Q: How does a binder grip a site made of exposed backbone, a small hydrophobic patch and a loop carrying arginines? That is the problem posed by this glycosyl transferase family 28 C-terminal domain-containing protein from Kribbella.

The target is: MNEWDVLVILGTDHHRFDRLVGWVDDFLELPGNEARTALVQLGSTTAPRRAQGVGIVAYDELQALMRRSTAVVTHGGPATMLEVRKQGRKPVVVPRDPLLNEHVDQHQQEFSRRMGAMGLVTLCEDRATFLAAVSAVLADPAAHTVSAEENHRDSLQLMAAVDVTGRIIDGLAVQHARRRLRTP

The starting nanobody is: EVQLVESGGGLVQPGGSLRLSCAASGRISSIGAEAWYRQAPGKGRELVAGITKDGKTDYADSVKGRFTISRDNAKNTLYLQMNSLRPEDTAVYYCAATIYFSRSDNVFREKFMSYWGQGTLVTVSS

Modelled complex:
Amino acid sequence: MNEWDVLVILGTDHHRFDRLVGWVDDFLELPGNEARTALVQLGSTTAPRRAQGVGIVAYDELQALMRRSTAVVTHGGPATMLEVRKQGRKPVVVPRDPLLNEHVDQHQQEFSRRMGAMGLVTLCEDRATFLAAVSAVLADPAAHTVSAEENHRDSLQLMAAVDVTGRIIDGLAVQHARRRLRTP
Amino acid sequence: EVQLVESGGGLVQPGGSLRLSCAASGRISSIGAEAWYRQAPGKGRELVAGITKDGKTDYADSVKGRFTISRDNAKNTLYLQMNSLRPEDTAVYYCAATIYFSRSDNVFREKFMSYWGQGTLVTVSS
């Protein structure tokens, strides 16, 4: 039984992510979404126009929110994306963009694009794609869940692919995923 | 953790005025909005007025023009000024606060209230 239609995780980055909050509010303001609810973990970002924001949330409460929300939207932090999958949801991912002063570099974008190409997340890099993706999750939630078995299998494949390509390993992502994706 | 304590309830004649106070203590910085609710005998609890941290207010239609919500940030105290009181305003009045931040008045919905006071009785005798 889900408490929120949409959970939005902006992370603890000091850079603001007003763009994503604006897209969430735009979604809620679409005709037919008057009863929809969204919770945004705000960090440094200002209060939403329509969604509900919350400040600092303990990590165990954030994990519970991931399990109790129909759609989970996250920034492109690798540890957060992997945790959302571990909690049973295929995340909708909007990576922070350093060209918009949302992050210091392109690591979120690069990792998110790889995860999207592997089918492990729903990557959204523009507003229209984001609105459609969230609508699709709410229309068919079961199609966007991740079983523990799927997550374990996919995490092993992700570790193998990262090792082979050598492109991007985010040390924080490895630390957050250590129980499921430990490196020897 | 936030504690809310109401005061100022009592007996008043129709047409009279009363001011309710709600003193807040604890982790006040976590509060995004505050509200007054009321529950008349045999009825459900309903929103009377709400105020966000940024000062946006909302009022039930039944009290618009008669009631004013305000906050004294220095004293961490929420107020409800009730004028032109009517017998149908008789109820237990509750102070409530939410941990949620929003510029929408949807933040005042009962399901979003995180903390509640014990209530103070207002009786408007005809």

A: Generally, backbone needs hydrogen-bond partners and hydrophobic surface needs covering. Here, all structures and binding effects are inferred by computation rather than observed. Numbering is sequential along each chain, and each design is compared with the template, the best so far.

Q: In the binder's CDR3, S102 hydrogen-bonds to the backbone of target A51 and rests against Q52. Assume S102G were introduced. Is binding predicted to drop?

A: Yes, sharply, and no reliable pose emerges. Glycine removes the hydroxyl and adds flexibility, which probably unsettles the loop.

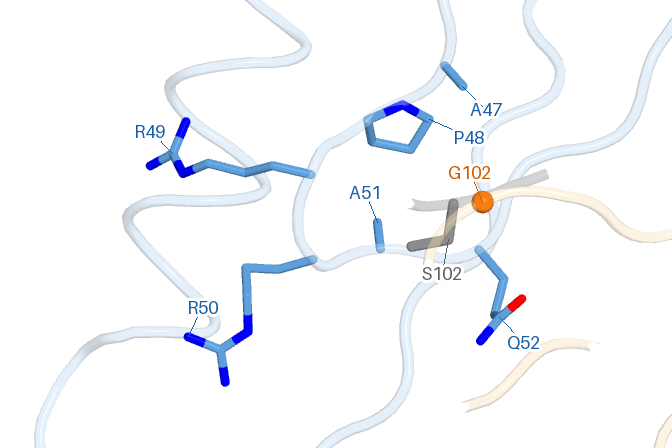
S102G beside target residues A47 to Q52, with the old side chain gray, the new orange and the target blue. Only one of the repeated predictions is pictured each time, with dashes for its possible hydrogen bonds; the text counts only contacts that most of the models share.

Q: Binder R109, in CDR3, only grazes target E34. What's the verdict on R109L?

A: Favourable: predicted binding improves, and this becomes the template. Leucine makes no lasting contact with the target, so the contacts don't explain the gain.

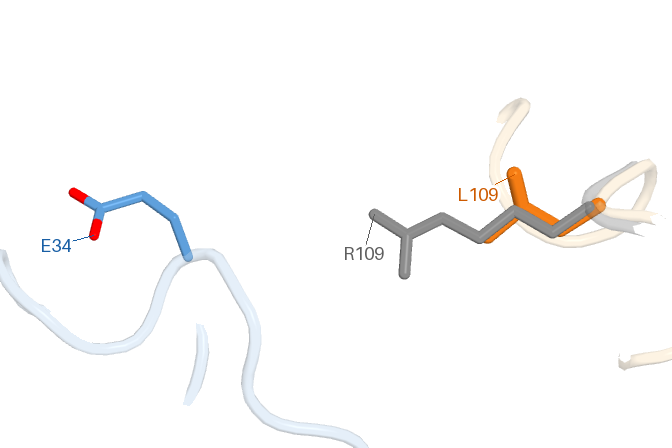
R109L with target E34.

Q: F112, also in CDR3, lies against target W4 and Q52. How does F112A look for binding?

A: Poor; predicted binding deteriorates greatly. Alanine merely brushes Q52. Binder S102 and N106 gain hydrogen bonds to target backbone, but S102 leaves Q52, and binder R103 nears the like-charged target R49. The ring's cover over W4 seems hard to replace.

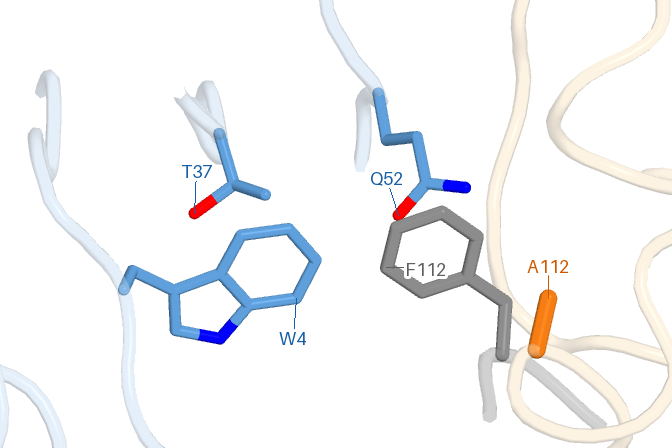
F112A with target W4, T37 and Q52.

Q: Binder Y100 nestles against target W4, L39, Q52 and V54, sharing W4 and Q52 with F112. Could you help me understand how Y100I with F112N affects recognition?

A: Predicted recognition suffers badly, with no dependable binding geometry. Removing both rings probably uncovers the hydrophobic patch, though their separate shares are unknown.

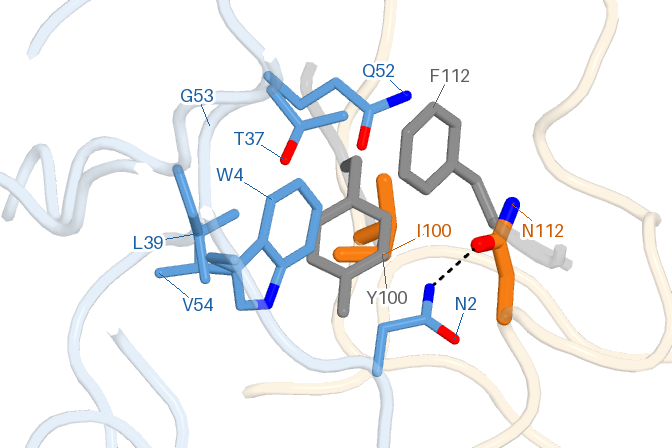
Y100I and F112N with target residues including W4, L39, Q52 and V54.

Q: Binder I99 touches target V54, while S102 holds A51 and Q52. What does I99W plus S102M do to binding?

A: It greatly weakens predicted binding, and the binder cannot be placed reliably. Either larger side chain could crowd the interface, and methionine lacks serine's hydroxyl.

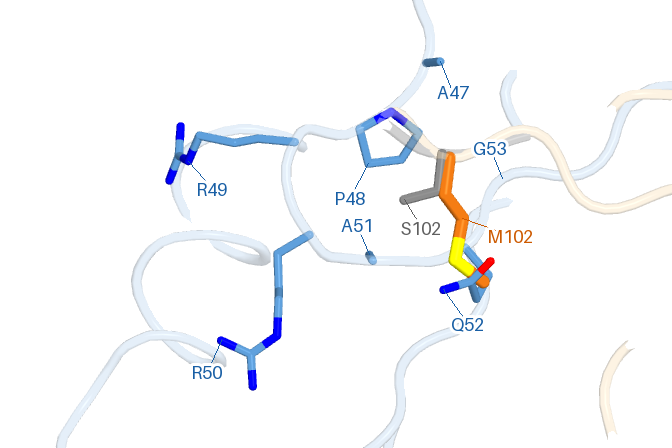
S102M, laid onto the earlier design's pose, with target residues A47 to G53.

Q: Binder F101 lies on target G53 and pairs with its backbone, next to S102's bond to A51. Quick sanity check on F101L with S102L: gain, loss, or wash?

A: A large predicted loss, leaving no convincing pose. The missing hydroxyl at 102 could be enough, so this says little about leucine at 101 alone.

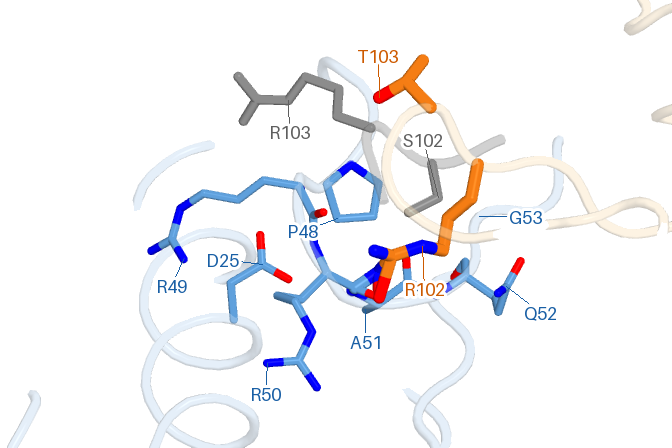
F101L and S102L with target L42 and R50 to G55.

Q: Binder R103 hydrogen-bonds to the backbone of target A47 and P48 and leans on R49, just along from S102's hold on A51. Suppose S102R and R103T come together. Is binding expected to drop?

A: Yes, steeply, and the predicted placement becomes uncertain. Both original side chains bond to target backbone, and their replacements probably have the wrong reach.

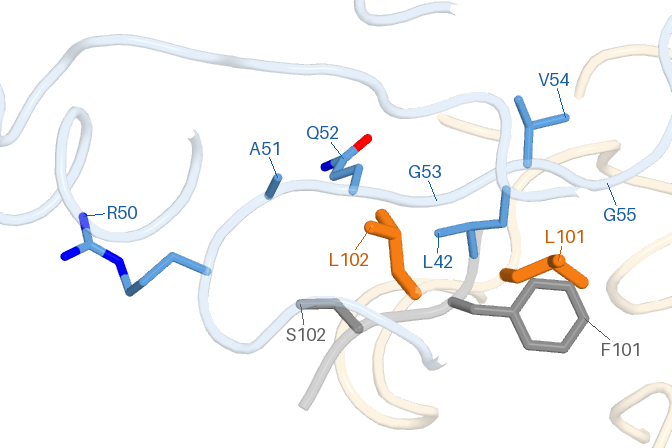
S102R and R103T with target D25 and P48 to G53.

Q: Binder S104 pairs backbone to backbone with target R49 and touches R50. What's the verdict on S104M?

A: Unfavourable, with much weaker predicted binding and no trustworthy pose. Methionine could in principle make the same backbone bond, so its bulk may disturb this stretch of CDR3.

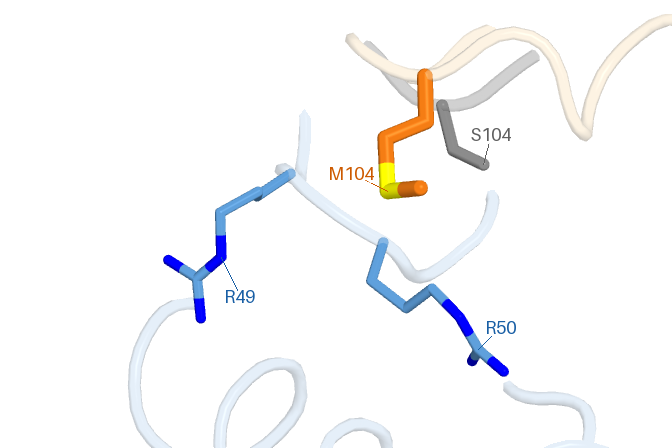
S104M with target R49 and R50.

Q: Back to binder F112, against target W4 and Q52. How does F112S look?

A: Poor; modelled binding declines. The serine hydrogen-bonds to Q52, and binder N106 gains bonds to target R50 and Q52. However, binder S102 loses its packing against Q52, and R103 approaches target R49's positive charge. New polar contacts apparently don't repay the lost aromatic packing.

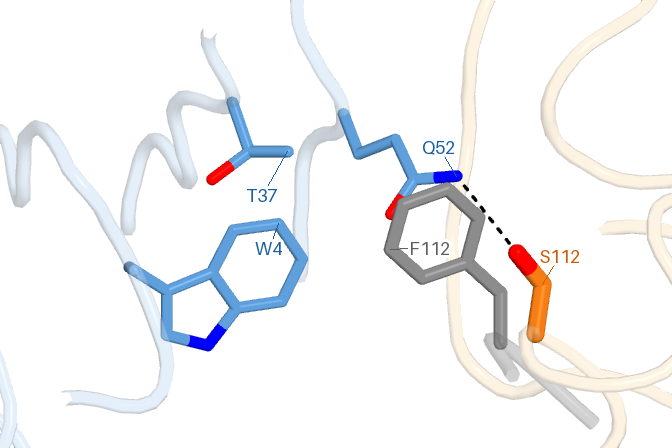
F112S with target W4, T37 and Q52.

Q: The binder's own E34, in CDR1, has no regular contact with the target. How does E34M affect recognition?

A: Predicted recognition looks essentially the same, and the template stays. Methionine doesn't engage the target either, which may be why.

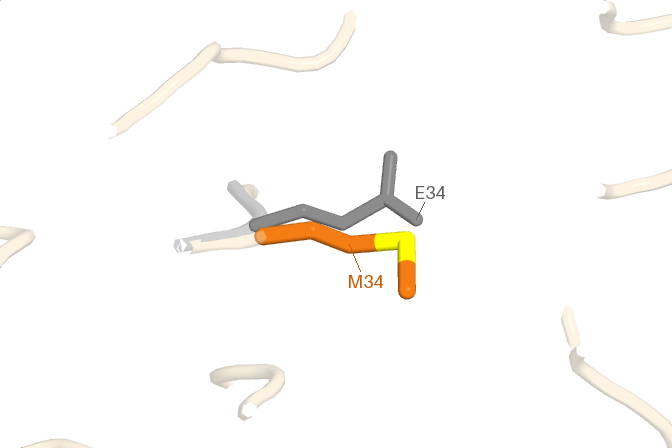
Binder change E34M, with no target residue near enough to draw.

Q: Returning to binder S104, which meets target R49 and R50, what does S104N do?

A: It weakens predicted binding. Asparagine keeps both the backbone bond and the packing, so the contacts offer no explanation. Taken with methionine, it suggests a preference for something small.

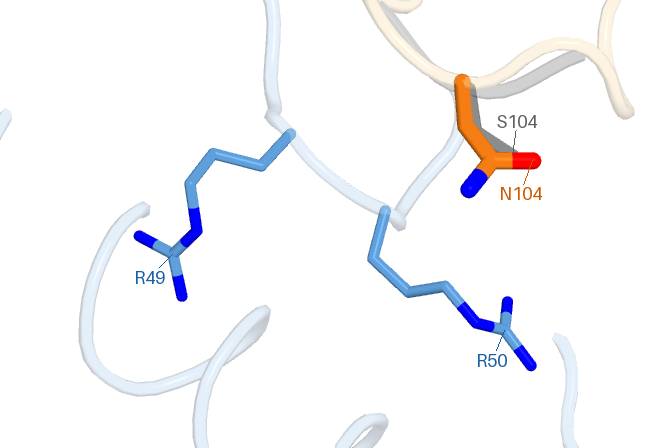
S104N with target R49 and R50.

Q: Binder S102 and S104 together contact target R49 through Q52. Is S102G with S104L a gain, loss, or wash?

A: A heavy predicted loss, without a settled pose. S102G does that alone, so leucine's part can't be separated.

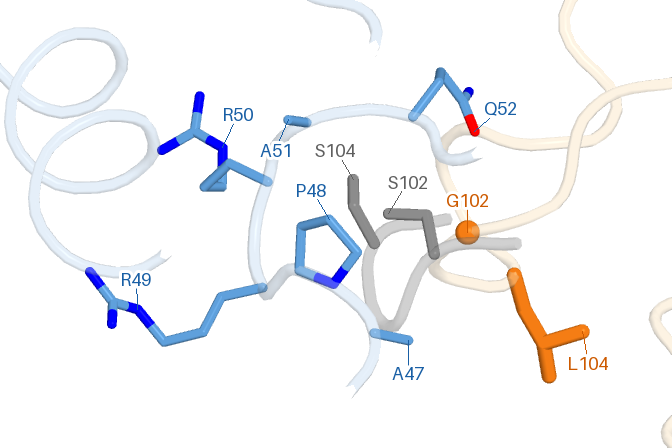
S102G and S104L with target residues A47 to Q52.

Q: Binder F101 meets target G53, and R103 meets A47 through R49. Assume F101T and R103D were introduced. Is binding predicted to drop?

A: Yes, a long way, and no credible complex results. Aspartate cannot donate a side-chain hydrogen bond as arginine does, and threonine offers less surface than phenylalanine. Either might outweigh any attraction between aspartate and target R49.

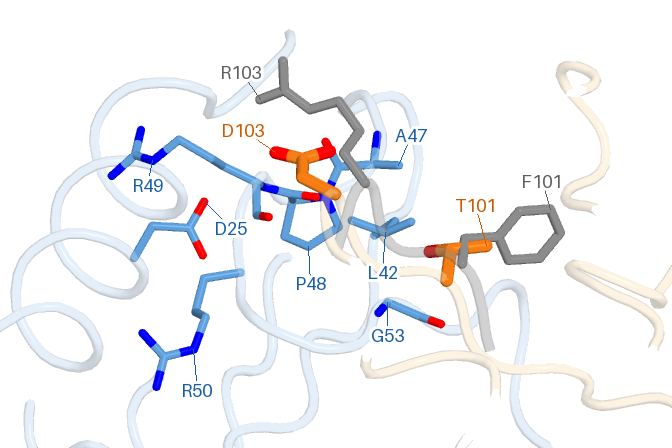
F101T and R103D, laid onto the earlier design's pose, with target residues including L42, A47, R49 and G53.

Q: In CDR3, N106 lightly brushes target R50 and Q52, while S114 makes no consistent contact. What's the verdict on N106R with S114N?

A: Favourable: computed binding improves, and both changes join the template. Binder R106 settles against target R50 despite their like charges, while N114 remains unengaged. Arginines can stack their flat ends, which might help here, but neither change is tested alone.

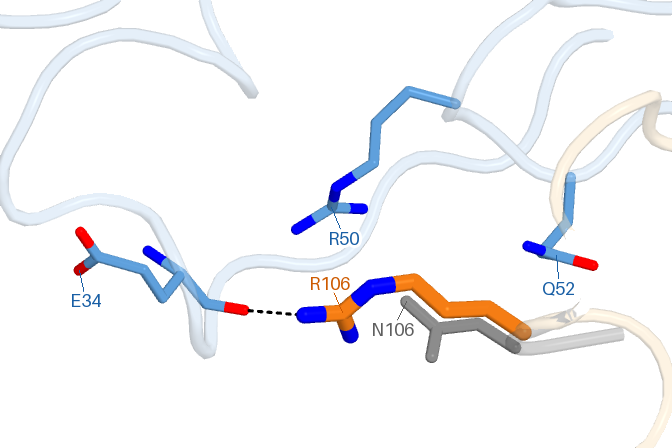
N106R with target E34, R50 and Q52.

Q: K56 and D58, in the binder's CDR2, have no stable target partners. How does K56R with D58N look?

A: Promising: predicted binding improves, and both are kept. Neither new residue engages the target, but binder F101 now reaches target L42 and V54, and F112 reaches T37. The effect may be indirect, through how CDR3 sits, and can't be assigned to either change.

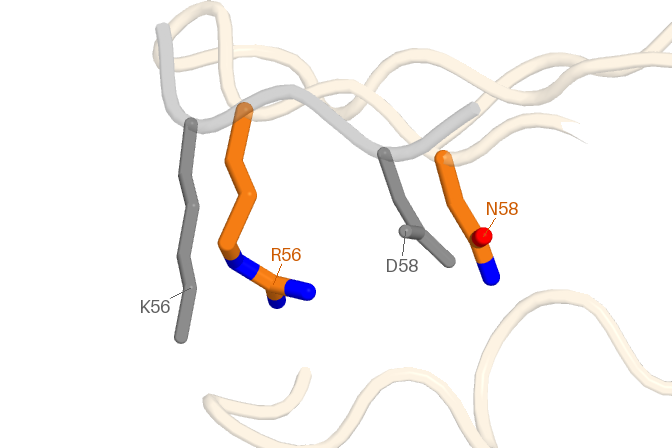
K56R and D58N, with no target residue near enough to draw.

Q: Which design is best overall?

A: The one carrying K56R, D58N, N106R, R109L and S114N. It is predicted to bind far better than the start, with a confidently modelled interface.

Its sequence is: EVQLVESGGGLVQPGGSLRLSCAASGRISSIGAEAWYRQAPGKGRELVAGITKDGRTNYADSVKGRFTISRDNAKNTLYLQMNSLRPEDTAVYYCAATIYFSRSDRVFLEKFMNYWGQGTLVTVSS

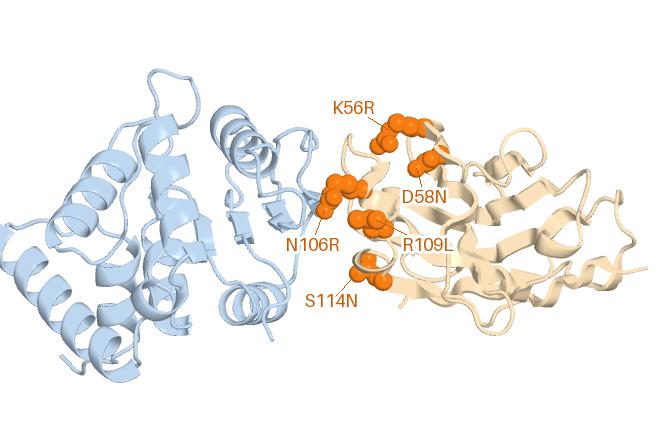
The final complex, with the target pale blue, the binder pale orange and side chains that differ from the start as orange spheres.

Q: So what does this target want from a binder?

A: The predictions favour a CDR3 that follows the target's exposed backbone, with binder F101, R103 and S104 pairing with target G53, P48 and R49 respectively. Serine suits 102, where it bonds to the backbone of target P48 and A51, and also 104, where larger residues fare worse.

They also favour hydrophobic cover: binder I99 on target V54, Y100 across W4, L39 and V54, F101 against L42 and V54, and F112 over W4, T37 and Q52. Single changes support the ring at 112, whereas the evidence for 99, 100, 101 and 103 comes from contacts and paired changes.

Like charges need not be excluded, since the best design sets binder R103 and R106 against target R49 and R50, and positions without direct contact can matter too. What the predictions discourage is trading the ring at 112 for a small or polar residue, removing the hydroxyl at 102, or adding bulk at 104.